# Nanobody changes against a MarR family regulator

The target was a MarR family transcriptional regulator from Flavobacteriales.

Target sequence: MLNRDVVVQVMKGGNVFAEHIGNTLHPFGLSLQQFNVLRILRGRNGVAASLESITEDMIHRVSNTSRIVDKLLEKAFVKRAVCLENRRKVNIFITQKGLRLLKKIDKIINQTEETLTASLSKKEMDQLLQLLNKLKTK

Starting nanobody, numbered sequentially along the chain: QVQLQESGGGLVQAGGSLRLSCAASGNIFSFLRMGWYRQAPGKEREFVAAISSTGKTSYADSVKGRFTISRDNAKNTVYLQMNSLKPEDTAVYYCASTLYGYWGQGTQVTVSS

Computed backbone of the complex, before any changes:
């Protein structure tokens, strides 16, 4: 059934990409979710992030952003500060150590992405994005 | 690479309304979580509002009930409707998608008392 085949193969393709990116990250001691948190915080360009806002920015829904952030705190890739206006709120920031790690990882992730898409022409990649955009429903 | 362009800023009296727009280039806009941030003179940039690719919204406490974020995927555009404006809302407003680190250049909003 063509409709089912499309849905299943898109899901499987996403899992394959996540697995390869995870394998690329493994020598750096990062999970895919830890990597995504660091990218979100870097993309904040110095703006503080709450745990709730980090969860909402994640590519994949995660049930325990706090545990992911704790692991990054242990590695000194992020830091936290108590909000001056509300001492029960915590602000999360990426550190210079975290930024240096991401700079190194970006180069290797780019290579992995090139490998994963190597069988597609630029035109085919554009077509795939258009088709994925059409599949997006509200 | 996505480029973001804000528009719609200006001078408005307290209690008034203003609508900001942010146009995005490229073909991945519908997949992006989009947000608005602001920076008042002498203050740090702060979160204002965000909207997911599926339309789920979130707001800073200071703007809840007064500001509404929305998106039009056919136009590659995100909007911020700002009602009941206060002088404290005076800032440069930035459109962003922070997972990828995409930021606009900002648009000035000035609310006179």
């Amino acid at each position: 059934m063509l409709n089912r085949d499309v849905v299943v193969q898109v899901m499987k393709g996403g899992n394959v990409f996540a697995e390869h990116i995870g394998n690329t990250l493994h020598p750096f001691g990062l999970s895919l979710q830890q990597f995504n948190v660091l990218r979100i915080l870097r993309g904040r360009n110095g703006v503080a992030a709450s745990l709730e806002s980090i969860t909402e920015d994640m590519i994949h829904r995660v049930s325990n952003t706090s545990r992911i952030v704790d692991k990054l705190l242990e590695k000194a890739f992020v830091k936290r500060a108590v909000c001056l206006e509300n001492r029960r709120k915590v602000n999360i920031f990426i550190t210079q150590k975290g930024l240096r790690l991401l700079k190194k990882i970006d180069k290797i992730i780019n290579q992995t992405e090139e490998t994963l898409t190597a069988s597609l022409s630029k035109k085919e990649m554009d077509q795939l994005l258009q088709l994925l955009n059409k599949l997006k429903t509200k | 690479q996505v480029q973001l362009q804000e528009s719609g800023g200006g001078l408005v009296q307290a209690g008034g309304s203003l609508r900001l727009s942010c146009a995005a280039s490229g073909n991945i806009f519908s997949f992006l979580r989009m947000g608005w941030y602001r920076q008042a003179p002498g203050k740090e940039r702060e979160f204002v509002a965000a909207i997911s690719s599926t339309g789920k919204t979130s707001y800073a406490d200071s703007v809840k009930g007064r500001f509404t974020i929305s998106r039009d995927n056919a136009k590659n555009t995100v909007y911020l409707q700002m009602n009941s404006l206060k002088p404290e809302d005076t800032a440069v407003y930035y459109c962003a998608s922070t997972l990828y680190g995409y930021w606009g250049q900002g648009t000035q909003v000035t609310v006179s008392s």

All structures and binding effects described here were computed rather than measured.

## 1. I28->V

The predicted effect of I28->V on binding was neutral. This CDR1 residue lay against target L129 with either side chain, so the smaller valine apparently sufficed. Elsewhere, binder D61 lost its salt bridge to target K89. The starting sequence remained the working design.

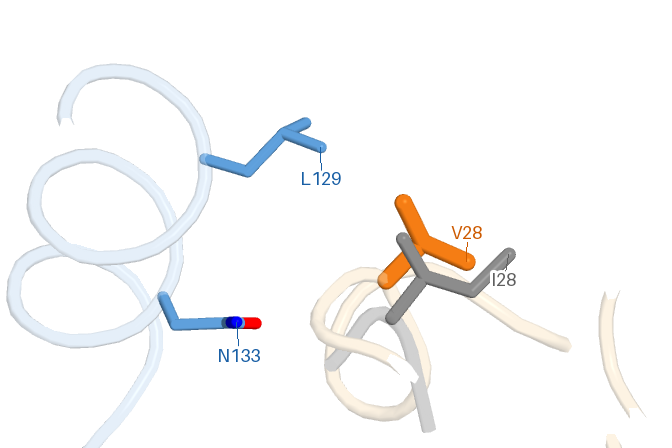
I28->V near target L129 and N133, with the old side chain gray, the new one orange and target residues blue. Each close-up shows one of several predicted models, with close polar atoms joined by dashes; some don't hold up in repeat predictions, and the text doesn't count them.

## 2. L99->I

Applied to the working design, L99->I was computed to be binding-neutral. Both isomers at this CDR3 position met target I40 and I59, suggesting that this hydrophobic patch was indifferent to where the side chain branched. Leucine stayed.

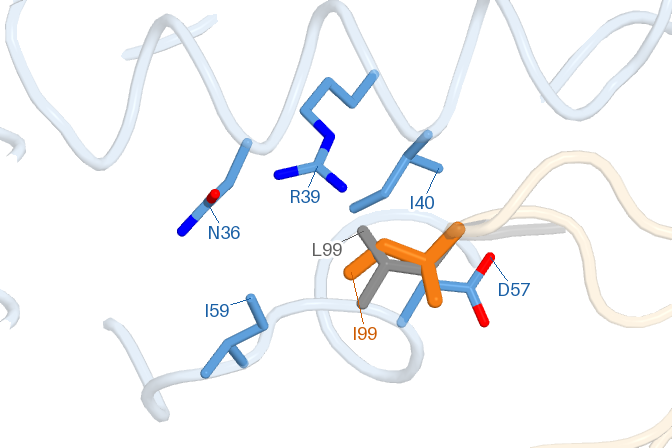
L99->I with target N36, R39, I40, D57 and I59.

## 3. S30->N

The change modeled here was S30->N in CDR1, and it appeared to enhance binding. Serine had hydrogen-bonded to target N133 through its side chain and to target K136 through its backbone. Asparagine rested against both residues and hydrogen-bonded to their backbones, while its own backbone bonded to N133.

Nearby, binder F29 gained a backbone hydrogen bond to target N133, and binder N27 met target Q130. The longer, neutral amide may have seated the whole loop better. This mutant became the working design.

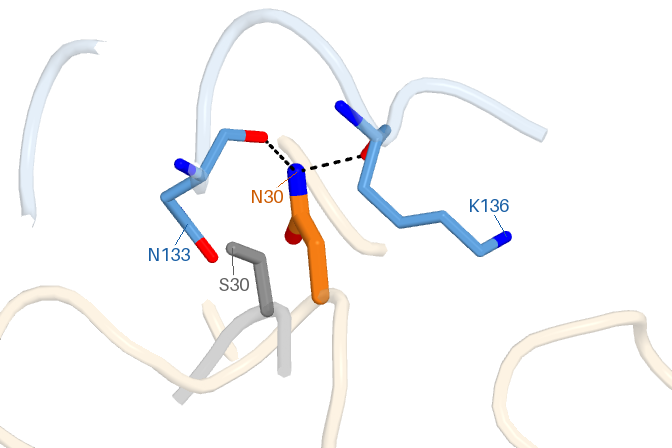
S30->N beside target N133 and K136.

## 4. S52->T

After S52->T, the binder was predicted to hold the target more loosely than the working design did. Serine at this CDR2 position had no consistent target contact, and threonine only grazed target E56. Neighboring binder S53 now bonded to target K136 through its side chain instead of its backbone. The added methyl may have disturbed the loop, but the contacts did not clearly explain the loss. Serine was retained.

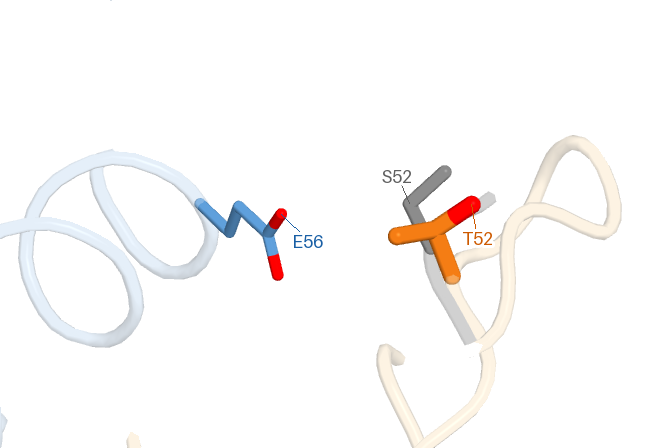
S52->T near target E56.

## 5. F31->W

For the F31->W mutant, predicted binding improved. Phenylalanine in CDR1 had lain against target L132, N133 and K136. Tryptophan kept the L132 and K136 contacts and added a hydrogen bond to the L132 backbone.

An indole offers a broad aromatic face plus an NH donor that phenylalanine lacks. That combination plausibly outweighed the hydrogen bonds to target K136 lost by binder N30 and S53. The change joined N30 in the working design.

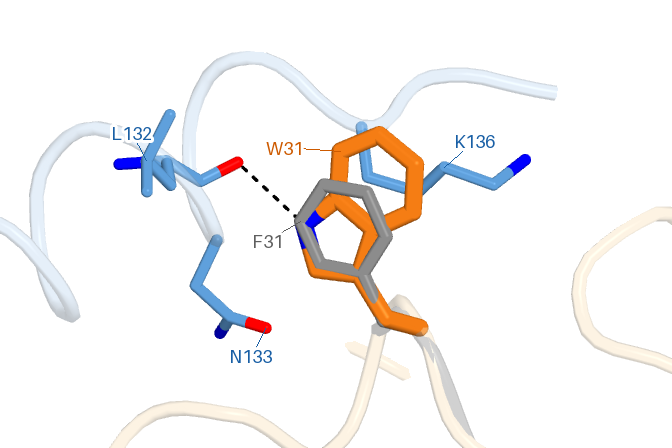
F31->W with target L132, N133 and K136.

## 6. G101->E

The computed binding call for G101->E was no change. Glycine in CDR3 had only brushed target G43, whereas glutamate lay against target R42 and G43 and formed a salt bridge with R42. The cost of stripping water from the charges may have canceled the benefit of pairing them. Glycine was kept.

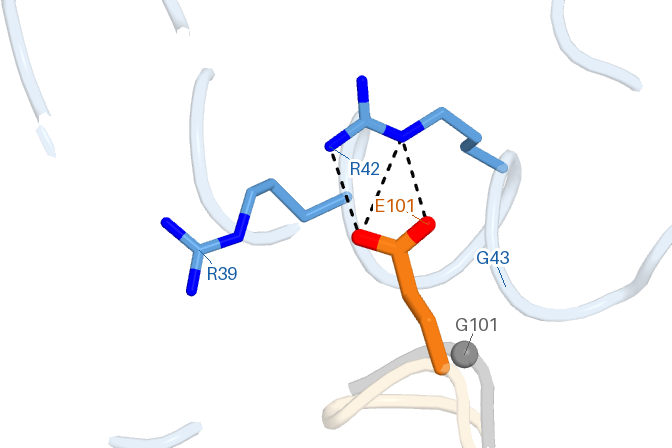
G101->E near target R39, R42 and G43.

## 7. W31->S

The modeled effect of W31->S on binding was negative. Serine still touched target K136 but gave up both the packing and the hydrogen bond with target L132. It was probably too short to replace either function of the indole, consistent with a site that preferred a large aromatic group. The working design kept W31.

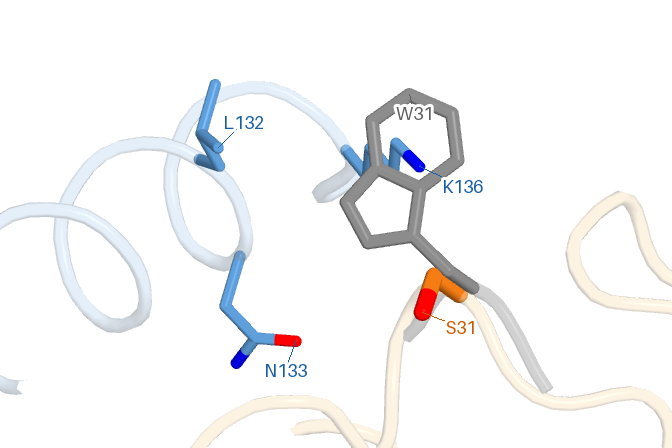
W31->S with target L132, N133 and K136.

## 8. S53->W

Introduced into the working design, S53->W was predicted to be binding-neutral. This CDR2 serine had scarcely reached target K136. Tryptophan leaned on that lysine and bonded to it through its own backbone, but the closer contact brought no evident advantage. The change was set aside.

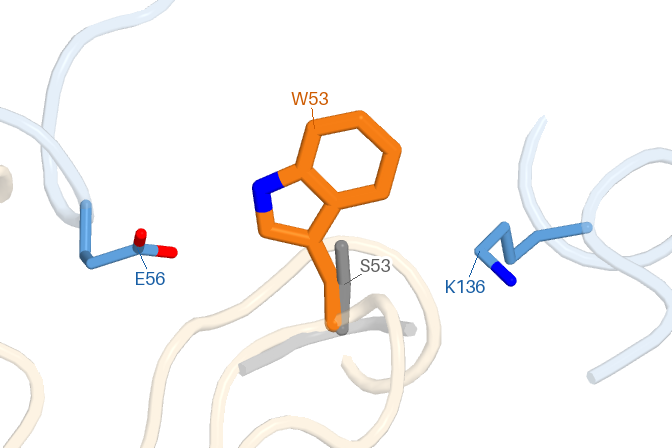
Binder S53->W near target E56 and K136.

## 9. L99->W

This mutant modeled L99->W, which appeared to leave binding unaffected. Tryptophan preserved leucine's contacts with target I40 and I59 and extended to target R39. The site seemed to have room for a larger side chain without rewarding it, and L99 remained.

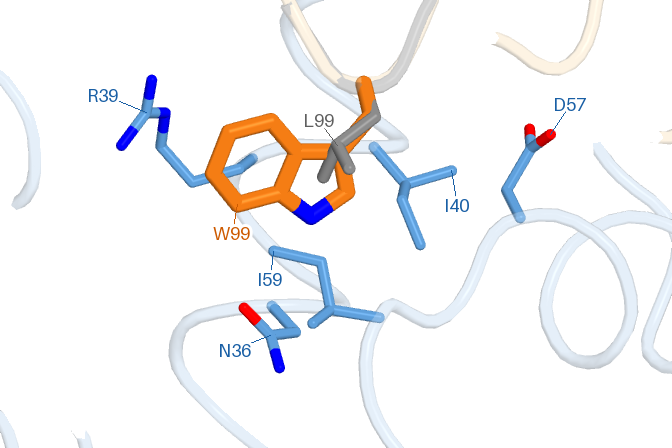
L99->W among target N36, R39, I40, D57 and I59.

## 10. T98->L

With T98->L, the binder was expected to grip the target more loosely than the working design did. Threonine in CDR3 had sat against target G43 and R44 and hydrogen-bonded to target D57. Leucine kept only the R44 contact.

Binder Y37 also lost its hydrogen bond and packing with target R44, and binder R33 lost contact with target S53. These wider losses suggested that a bulkier, nonpolar side chain disrupted this polar region. The change was dropped.

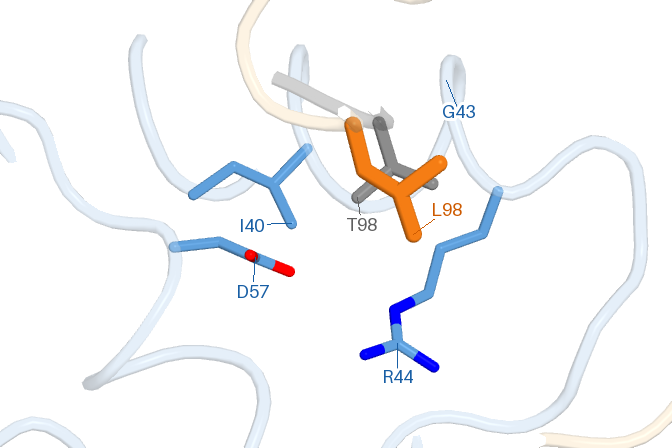
T98->L with target I40, G43, R44 and D57.

## 11. T54->Y

For the T54->Y mutant, computed binding persisted essentially unchanged. Threonine in CDR2 had skimmed target K136, and tyrosine made only glancing contact with target K136 and K138, although binder S53 regained its backbone hydrogen bond to K136. The position seemed too peripheral for the ring to matter. T54 stayed.

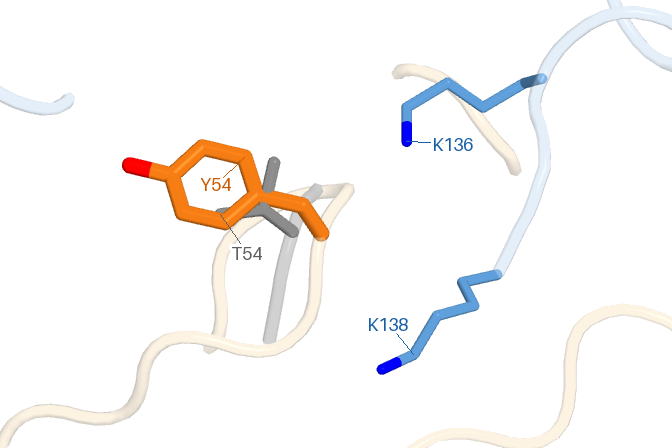
T54->Y near target K136 and K138.

## 12. S53->N

The predicted binding call for S53->N was no change. Where serine had lightly touched target K136, asparagine used its backbone to hydrogen-bond to target T137. Binder W31 also picked up target T137 while losing its packing with L132 and K136. This looked like a roughly even exchange, and it was not carried forward.

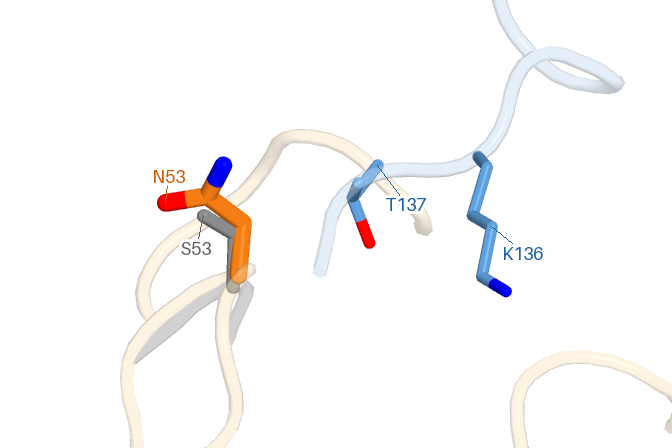
Binder S53->N beside target K136 and T137.

## 13. N30->E

The predicted effect of N30->E on binding was strongly negative. Glutamate still lay against target N133 and K136, and its backbone bonded to K136, but asparagine's hydrogen bonds with N133 were gone.

Contacts shifted across CDR1. Binder N27 left target Q130, binder F29 lost its bond to target N133, and binder W31 lost its bond to the target L132 backbone. New hydrogen bonds from binder N27 and W31 to target N133 did not compensate. Unlike serine and asparagine, charged glutamate has no side-chain hydrogen bond donor, which probably suited it poorly to a place beside backbone carbonyls. N30 was retained.

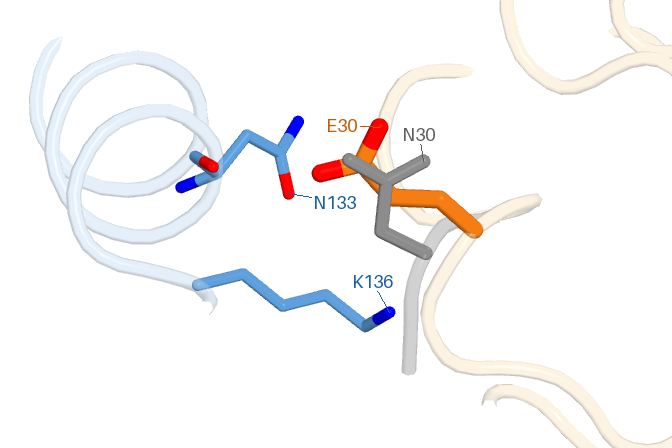
N30->E beside target N133 and K136.

## 14. N27->Y

Applied to the working design, N27->Y was modeled as binding-neutral. Asparagine in CDR1 had rested on target L129 and Q130, and tyrosine covered these along with target D126. Reaching farther along the helix apparently added little, so N27 stayed.

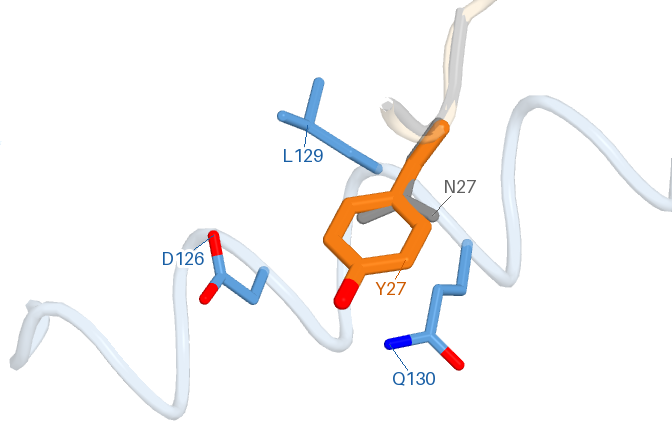
N27->Y with target D126, L129 and Q130.

## 15. L99->R

The change modeled in this case was L99->R, and it appeared to leave binding about the same. Arginine maintained the contacts with target I40 and I59, presumably through its aliphatic stem. It also touched target D57 and hydrogen-bonded to that residue's backbone and to target N36.

Binder T98 switched its hydrogen bond from target D57 to R44, while binder Y37 lost its hold on R44. Gains and losses may have balanced. Leucine remained.

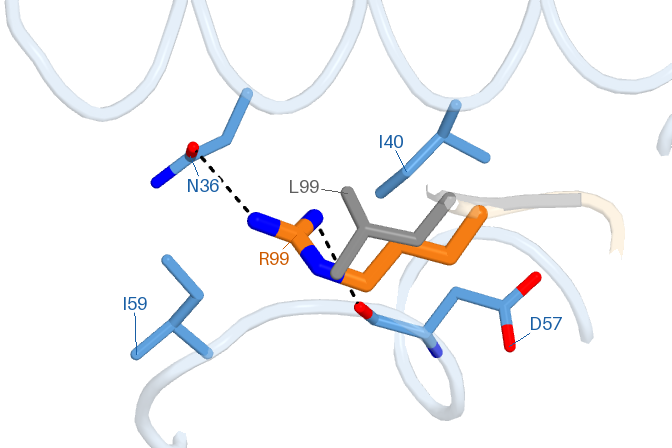
L99->R among target N36, I40, D57 and I59.

## 16. T98->S

After T98->S, the binder was predicted to hold the target more tightly than the working design did. Serine stayed against target R44 but lacked threonine's contact with target G43 and hydrogen bond to target D57, so the contacts did not explain the gain. Taken with the leucine mutant, the result suggested that small size mattered more here than the D57 bond. The change entered the working design.

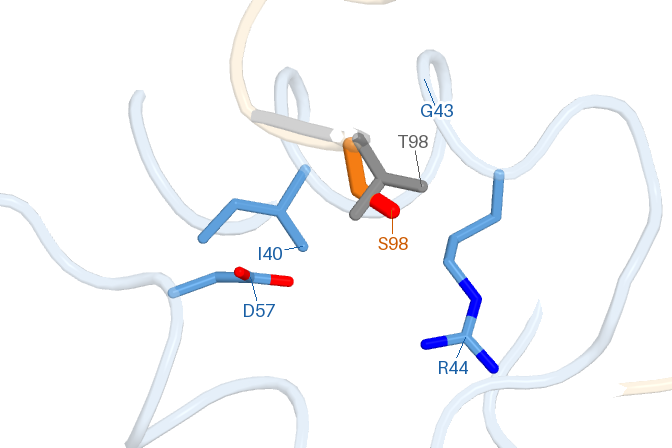
T98->S with target I40, G43, R44 and D57.

## Final design

The best design overall carried S30->N, F31->W and T98->S. It was predicted to bind far better than the starting nanobody, and its interface was modeled with confidence.

Final sequence: QVQLQESGGGLVQAGGSLRLSCAASGNIFNWLRMGWYRQAPGKEREFVAAISSTGKTSYADSVKGRFTISRDNAKNTVYLQMNSLKPEDTAVYYCASSLYGYWGQGTQVTVSS

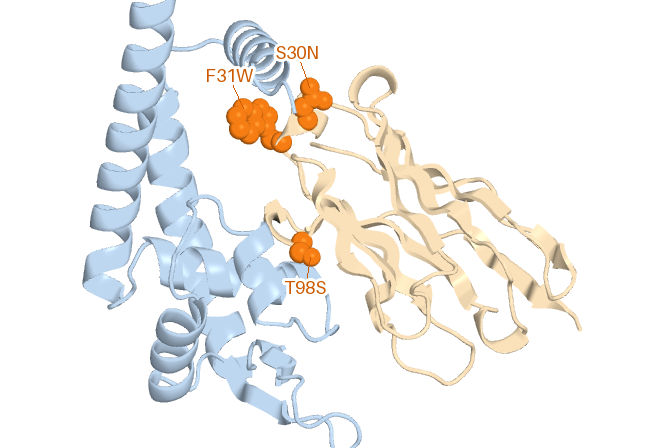
The final complex, with the target pale blue, the binder pale orange and the side chains from S30->N, F31->W and T98->S as orange spheres.

## What this target wanted from a binder

The predictions favored a CDR1 fitted along the target from L129 to K136. Binder position 30 did best with a neutral amide that could bond to the target backbone, and position 31 with a large aromatic bearing a hydrogen bond donor. In CDR3, they favored a small serine at 98 beside target R44. Binder position 99 accepted leucine, isoleucine, tryptophan or arginine, each offering nonpolar surface to target I40 and I59.

Other residues supported the final interface but were never varied. Binder R33, K56 and D61 formed salt bridges with target D57, E52/E56 and K89, respectively, while binder framework residues Y37, R45 and W103 covered target G43, R44, N45 and V47.

The predictions argued against glutamate at binder position 30 most of all, and also against serine at 31, threonine at 52 and leucine at 98. Larger side chains at 27, 53, 54 and 101 brought no predicted benefit, even when they added contacts.